User: How can a binder grip a helical surface crowded with acidic side chains, with only a small nonpolar patch among them? That is the problem posed by this site on quinol monooxygenase YgiN from Microbacterium.

The target sequence is: MPPLTFIASYRVVPGHLEDIRALAIEYADLVEREEPRCRSLRLHFSDDGSRFVHLAEMRDSEAMESHLALVGAFIERSGDDLIAEHLIVIGEPGPRLQGALERNSAAGTTIAVFEPAGLGFDCLPALAG

The starting minibinder, of 86 residues, is: DEELVKELEKFFDLLLSKDEEEFSEEQKKFIKKMKKIYEKIKGNEKRVKQLAEILAQVVLNYLKNNGKDDEEIFEGASYLYFLATQ

Co-folded model of the target and the binder:
């Protein structure tokens, strides 16, 4: 099954930076511990703390479905701290991801889904740790 | 690091023992939330370091915003920040 890349960009609700920083630590710990099929997870705040970027490289679409099932409570908790701006998928969304994209689209978030083109490359697994 | 974990747990105990007089209800709620997160991640030294840095920064800001000068909390937060940023 082909890999899936998920990229999300957000604005941080004013006054909520420390709440979302703490939640991101907990979330990253959970993913790192429980999801061996997550090849990488990158979480970044802009210098002024007003924006947040979430990038996940999942082994395949089924890994992403399991991820969404695992972290649903985190997604719900983050809703007070973040406003979604863009969700980008490279790969084939499964049913949970498709539902999440549709709900976010209805809420005004910009959605883009790309089929893999096979034009890039990955470094060998030794770099994944 | 063992010293960081020891000092962080000591600092949580200190913060939770400082009843209503030092912190607002919202501030106490955040401190308790941080403790709960700590208990979930405490086997991961990298995440403990990240959490400790945030806790120290936030508590120092609480003291400043509240106009409080509790020396024990200030010194504890300052040392924790030092350990977390090594």
């Amino acid at each position: 099954m082909p890999p899936l890349t998920f990229i999300a960009s957000y604005r941080v609700v004013p006054g909520h930076l420390e709440d979302i920083r703490a939640l991101a630590i907990e979330y990253a710990d959970l993913v790192e511990r429980e999801e061996p099929r997550c090849r990488s997870l990158r979480l970044h705040f802009s210098d002024d703390g007003s924006r947040f970027v979430h990038l996940a490289e999942m082994r395949d679409s089924e890994a992403m479905e399991s991820h969404l099932a695992l972290v649903g409570a985190f997604i719900e908790r983050s809703g007070d701290d973040l406003i979604a701006e863009h969700l980008i998928v490279i790969g084939e969304p499964g049913p949970r991801l498709q539902g999440a994209l549709e709900r976010n689209s209805a809420a005004g978030t910009t959605i883009a889904v790309f089929e893999p083109a096979g034009l890039g490359f990955d470094c060998l697994p030794a770099l994944a740790g | 690091d063992e010293e960081l974990v020891k000092e962080l747990e000591k600092f949580f105990d200190l913060l939770l023992s400082k009843d209503e007089e030092e912190f607002s209800e919202e501030q106490k709620k955040f401190i308790k939330k941080m403790k709960k997160i700590y208990e979930k991640i405490k086997g991961n030294e990298k995440r403990v370091k990240q959490l400790a840095e945030i806790l120290a920064q936030v508590v120092l800001n609480y003291l400043k915003n509240n106009g409080k000068d509790d020396e024990e909390i200030f010194e504890g937060a300052s040392y924790l920040y030092f350990l977390a940023t090594q």

Advisor: Covering charged groups costs them their water, so a binder generally has to offer polar partners while fitting the nonpolar surface between them. All structures and binding outcomes here are computed, not measured.

The starting design uses its second and third helices. Binder Ile37 lies against target Ala22 and Glu26, while binder Arg47, Gln50 and Ile54 gather around target Ile25. Binder Lys33, Lys40 and Arg47 form salt bridges with target Asp19, Glu26 and Glu32, respectively.

User: The first step makes Asn44Ser and Leu51Lys in the binder. Asn44, in a loop, hydrogen-bonds to target Asp29 and Glu32, and Leu51, in helix 3, grazes target Ile25. Is this a gain, a loss or neutral for binding?

Advisor: A large predicted loss, with no reliable placement of the binder. Serine may be too short for asparagine's hydrogen bonds, and lysine may bring charge too near the nonpolar patch, but their effects cannot be separated. The starting design remains the current lead.

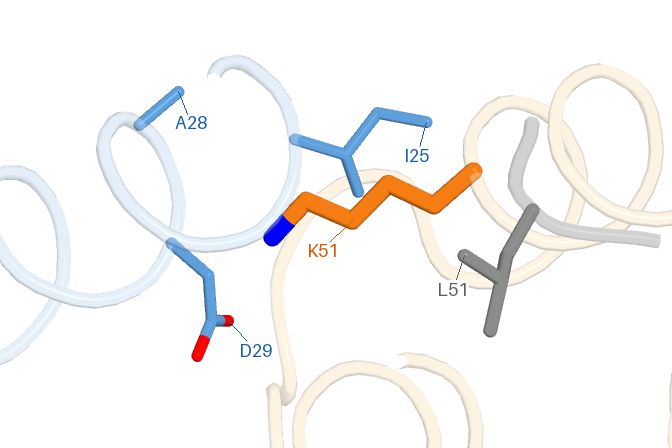
Leu51Lys is laid onto the earlier pose near target Ile25, Ala28 and Asp29, with the old side chain gray, the new one orange and target residues blue. Each close-up shows one of several predicted models, with close polar atoms joined by dashes; the text counts only contacts that most of the models share.

User: Met34, in helix 2, just brushes target Ala22, and Gln50, in helix 3, rests on target Ile25. What do Met34Val and Gln50Ile together do to binding?

Advisor: Binding is predicted to become much weaker, and no dependable pose emerges. Both new side chains branch close to the backbone, which could cost reach and helix stability, though either change might be responsible.

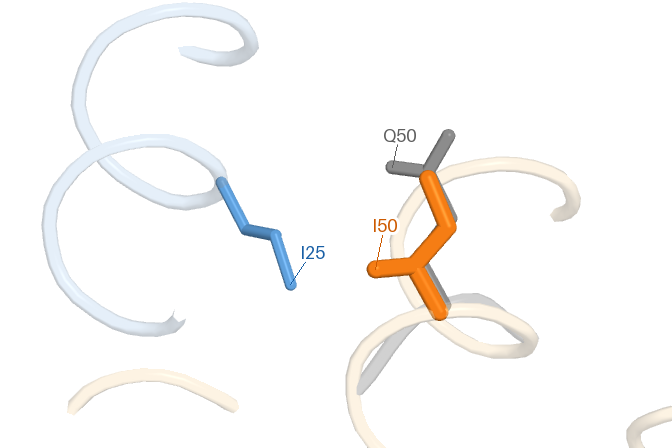
Gln50Ile is overlaid on the earlier pose beside target Ile25.

User: Phe30, in helix 2, sits against target Glu18 and Asp19. Does Phe30Leu strengthen binding?

Advisor: Yes, predicted binding strengthens, and this becomes the current lead. Leucine touches the same target residues, and binder Leu51 now settles against target Ile25. A smaller side chain may let the helices seat more closely.

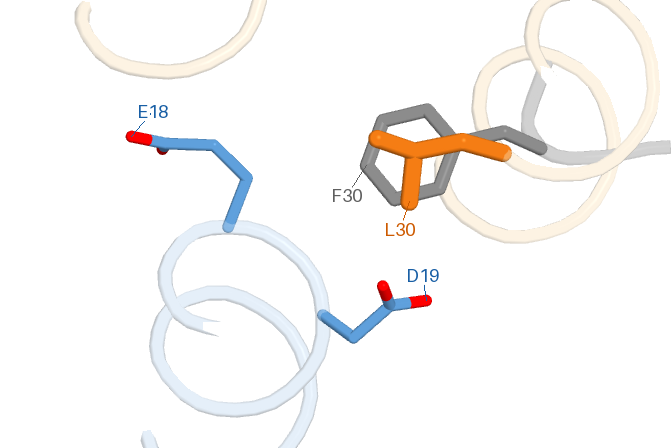
Phe30Leu is shown with target Glu18 and Asp19.

User: Binder Lys18, in a loop, has no lasting contact with the target. Arg47, in helix 3, lies along target Ile25, Ala28 and Asp29 and forms a salt bridge with Glu32. How does a variant with Lys18Glu and Arg47Lys stack up against the current lead?

Advisor: Far behind it in predicted binding, with no convincing docked arrangement. Lysine keeps the charge at position 47 but lacks arginine's reach and broad hydrogen-bonding head, which may matter here. Lys18Glu could also contribute by making the binder more negative toward an acidic target.

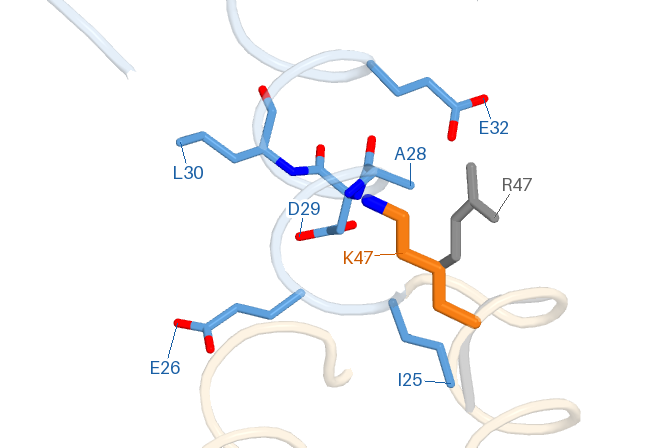
Arg47Lys is laid onto the earlier pose near target Ile25, Ala28, Asp29 and Glu32.

User: Ile41, in helix 2, contacts target Asp29, and Ile54, in helix 3, contacts target Arg21 and Ile25. Do Ile41Arg and Ile54Trp reduce affinity?

Advisor: Yes, predicted affinity drops sharply, and the binder's position becomes uncertain. Arginine near an aspartate looks attractive, but both replacements are bulkier, and either could crowd the interface.

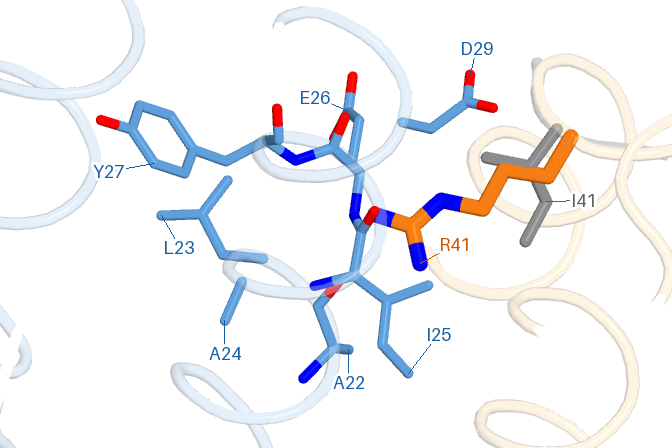
Ile41Arg is overlaid on the earlier pose, with target residues including Ile25, Glu26 and Asp29.

User: Lys46, in helix 3, forms a salt bridge with target Glu32 in the current lead. Would you label Lys46Arg a gain, a loss or neutral?

Advisor: Neutral, by prediction, so it is not kept. Arginine only skims target Glu32. This salt bridge may contribute little, or a nearby positive charge may be enough.

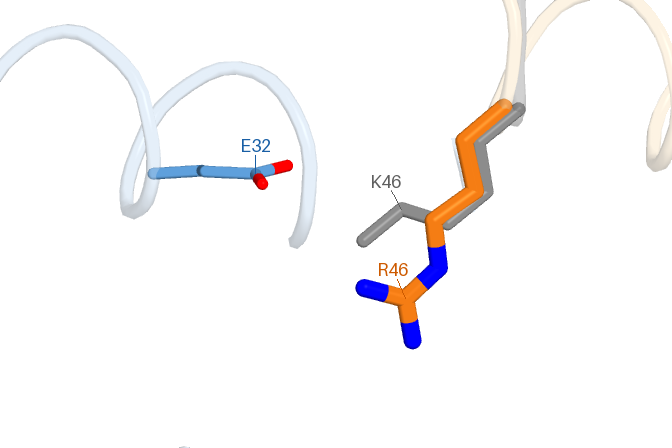
Lys46Arg is shown with target Glu32.

User: Binder Leu30 rests against target Glu18 and Asp19. What consequence does Leu30Tyr have for binding?

Advisor: Modelled binding becomes much weaker, and there is no trustworthy pose to inspect. Tyrosine restores an aromatic ring and adds a hydroxyl, so it may be too large for this spot. Leucine stays.

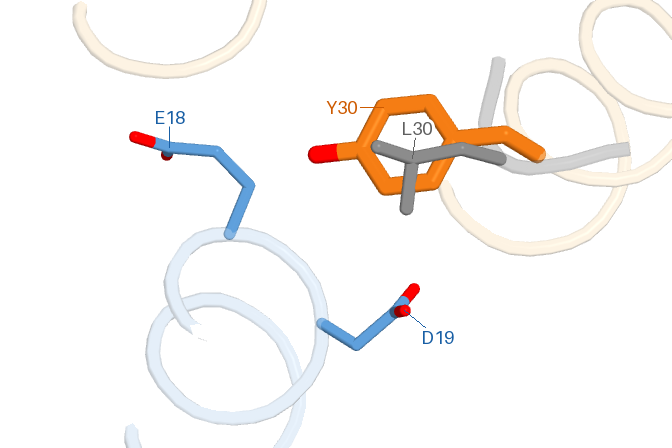
Leu30Tyr is shown with target Glu18 and Asp19.

User: Lys28 is in binder helix 2 but makes no consistent contact with the target. Does Lys28Met strengthen binding?

Advisor: No, predicted binding stays about the same, and the change is dropped. Methionine does not engage the target either, which probably explains the indifference. Binder Lys40 loses its packing against target Glu26 at no evident cost.

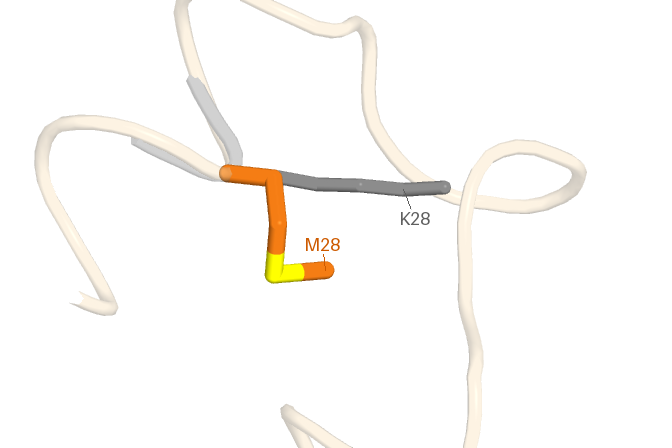
Lys28Met is shown with no target residue close enough to draw.

User: Ala52, in binder helix 3, also lacks a steady partner on the target. How does Ala52Gly compare with the current lead?

Advisor: Roughly level in computed binding, so alanine is retained. Glycine adds no contact, and its tendency to loosen helices brings no apparent penalty here.

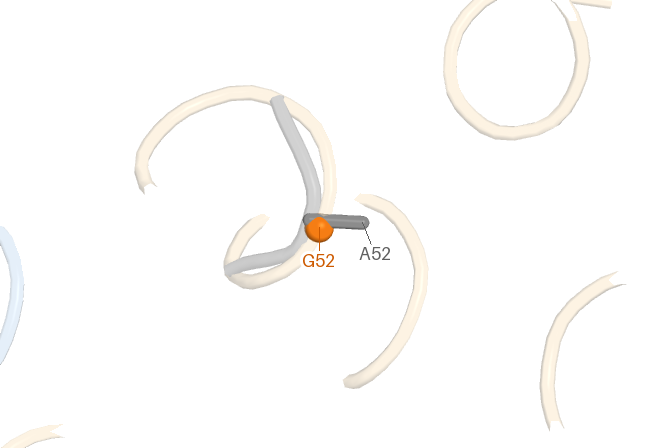
Ala52Gly is shown with no target residue within drawing distance.

User: Binder Ile41 leans on target Asp29, and binder Gln50 on target Ile25. Do Ile41Asn and Gln50Val lower affinity?

Advisor: Yes, expected affinity falls greatly. The binder adopts a different pose, with Val50 against target Pro14 and Asn41 just reaching that same residue. This suggests that the original packing is no longer favorable, without showing which change upsets it.

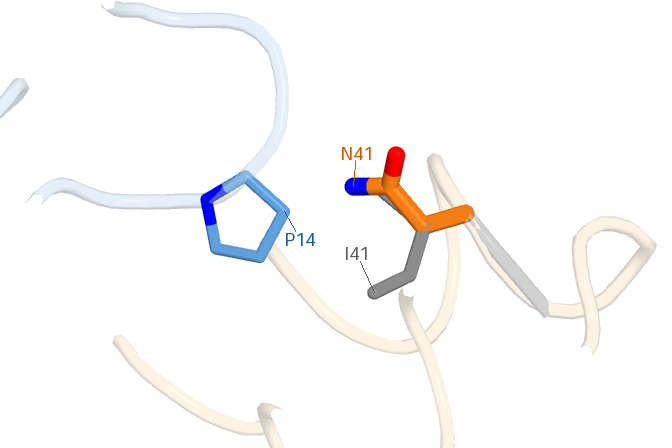
Ile41Asn is shown near target Pro14, with the old binder laid onto the new pose.

User: Binder Arg47 spans target Ile25, Ala28 and Asp29 and pairs with Glu32, while binder Ile54 touches target Arg21 and Ile25. Is Arg47Val with Ile54Arg a gain, a loss or neutral?

Advisor: A heavy predicted loss, leaving no well-defined complex. Valine cannot form the salt bridge, and arginine at position 54 would put a positive charge beside target Arg21. Either could account for the result.

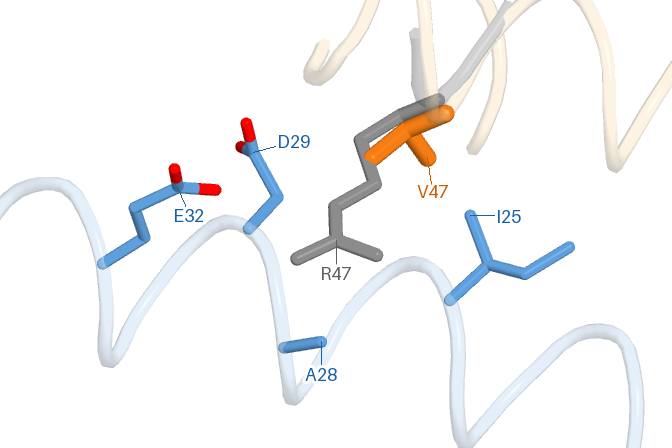
Arg47Val is laid onto the earlier pose with target Ile25, Ala28, Asp29 and Glu32.

User: Asp1, at the binder's tip, has no regular target contact, and Ile54 still lies against target Arg21 and Ile25. What happens to binding with Asp1Ser and Ile54Leu?

Advisor: It is predicted to become stronger, and both changes join Phe30Leu in the current lead. Leu54 keeps target Arg21 and trades Ile25 for Ala22, while binder Lys40 stops packing against target Glu26. Leucine branches farther from the backbone and suits helices, so it may fit better. Removing the negative charge at position 1 may help too, and neither change is tested alone.

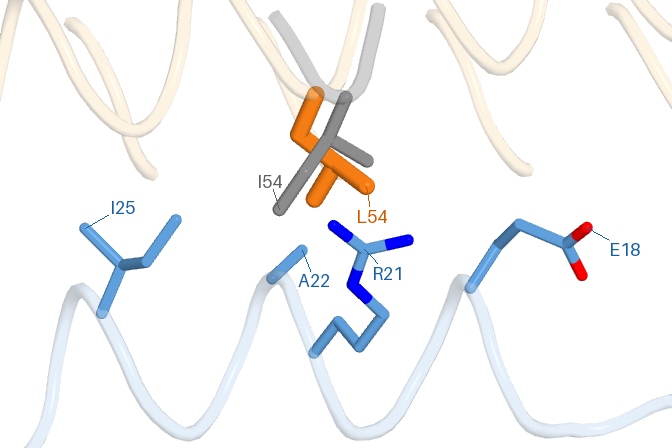
Ile54Leu is shown with target Glu18, Arg21, Ala22 and Ile25.

User: Val58, in helix 3, touches target Glu18, while Gly76, in helix 4, makes no persistent target contact. Do Val58Thr and Gly76Lys strengthen binding?

Advisor: Yes, computed binding improves, and both are carried forward. Thr58 still meets target Glu18, and Lys76 finds no steady target partner. Elsewhere, binder Lys33 gains a hydrogen bond to the backbone of target Asp19, binder Met34 closes onto target Ala22, and binder Lys40 regains its packing on target Glu26.

Threonine offers valine's shape with more polarity, which may suit a glutamate neighbor. Lysine may steady helix 4 or add favorable charge, so the credit belongs to the pair.

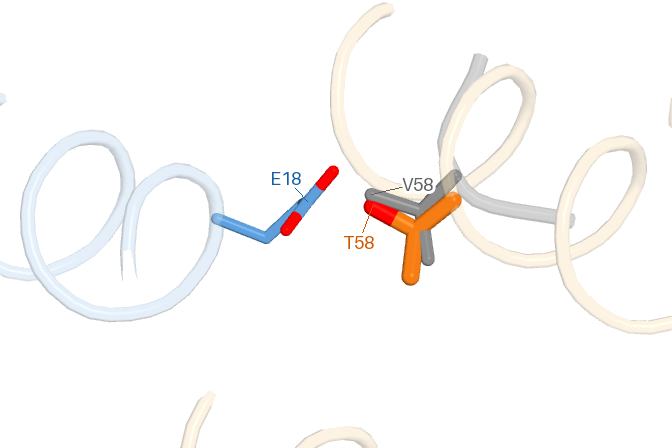
Val58Thr is shown with target Glu18.

User: In this current lead, binder Leu30 still contacts target Glu18 and Asp19. How does the reversal Leu30Phe stack up?

Advisor: Behind the current lead in predicted binding. The ring touches target Glu18 and Ala22, and binder Asn44 gains a hydrogen bond to target Glu32. However, the contacts just gained by binder Lys33, Met34 and Lys40 disappear. The larger ring plausibly disturbs how helix 2 sits, in keeping with the earlier preference for leucine.

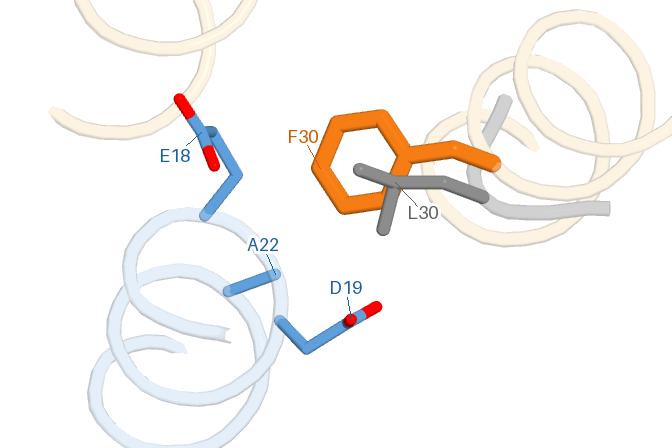
Leu30Phe is shown with target Glu18, Asp19 and Ala22.

User: With binder Leu30 against target Glu18 and Asp19, and binder Lys46 paired with target Glu32, do Leu30Tyr and Lys46Arg reduce affinity?

Advisor: Yes, predicted affinity is much lower. Tyr30 keeps leucine's neighbors and hydrogen-bonds to the backbone of target Glu18. Arg46 keeps the salt bridge, binder Asn44 gains a hydrogen bond to target Glu32, and binder Lys33 loses its bond to the backbone of target Asp19.

These contacts do not explain so large a drop. Tyrosine is the likelier cause, since on an earlier lead it is very unfavorable alone, whereas Lys46Arg is neutral.

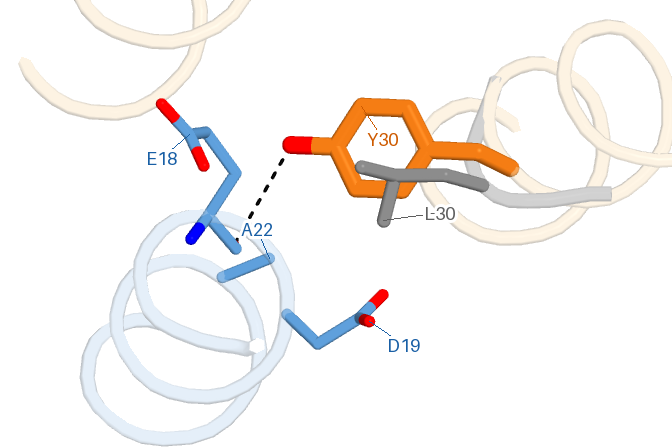
Leu30Tyr is shown with target Glu18, Asp19 and Ala22.

User: Binder Arg47 and Leu51 both touch target Ile25, and the arginine also covers target Ala28 and Asp29 and bridges to Glu32. Is Arg47Leu with Leu51Ile a gain, a loss or neutral?

Advisor: A large loss in the prediction, with no credible pose, so neither change is kept. Leucine can mimic arginine's nonpolar stem but not its charged end, and isoleucine may alter the fit against target Ile25. Their shares of the loss are unknown.

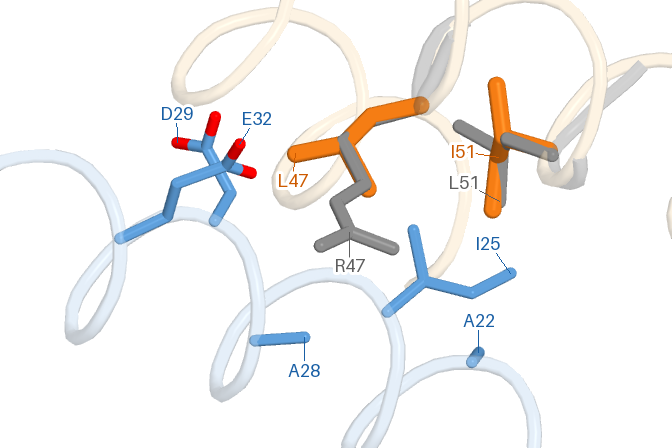
Arg47Leu and Leu51Ile are laid onto the earlier pose with target Ala22, Ile25, Ala28, Asp29 and Glu32.

User: Which design comes out best overall?

Advisor: The one carrying Asp1Ser, Phe30Leu, Ile54Leu, Val58Thr and Gly76Lys. It is predicted to bind far better than the start, and its interface is modelled with confidence.

Its sequence is: SEELVKELEKFFDLLLSKDEEEFSEEQKKLIKKMKKIYEKIKGNEKRVKQLAELLAQTVLNYLKNNGKDDEEIFEKASYLYFLATQ

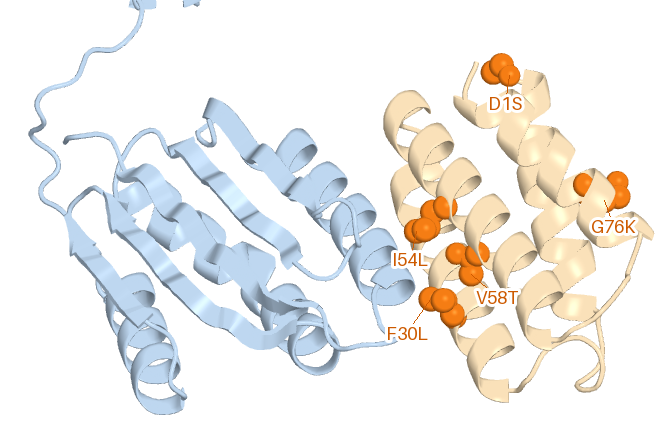
The whole final complex is shown with the target pale blue, the binder pale orange and side chains that differ from the start as orange spheres.

User: What does this target want from a binder?

Advisor: The predictions favor moderately sized nonpolar side chains at the center, with positive and polar groups around them. Binder Met34, Ile37 and Leu54 cover target Ala22, and binder Arg47, Gln50 and Leu51 cover target Ile25. Among the target's charged residues, Asp19 pairs with binder Lys33, Glu26 with Lys40, and Glu32 with Lys46 and Arg47. Binder Ile41 and Asn44 meet target Asp29, and binder Gln57 hydrogen-bonds to target Arg21.

The clearest preference is at binder position 30, where leucine is favored over phenylalanine and strongly over tyrosine. Leu54 and Thr58 are favored too, though each arrives with a change away from the interface. Arginine looks worth keeping at position 47, where it supplies both packing and charge: every variant replacing it fares far worse, although each carries another change.

The predictions argue against aromatic rings at binder position 30. More tentatively, because the evidence comes from paired changes, they discourage very bulky or charged side chains at 54, polar ones at 41, valine or isoleucine at 50, lysine or isoleucine at 51, and shortening Asn44.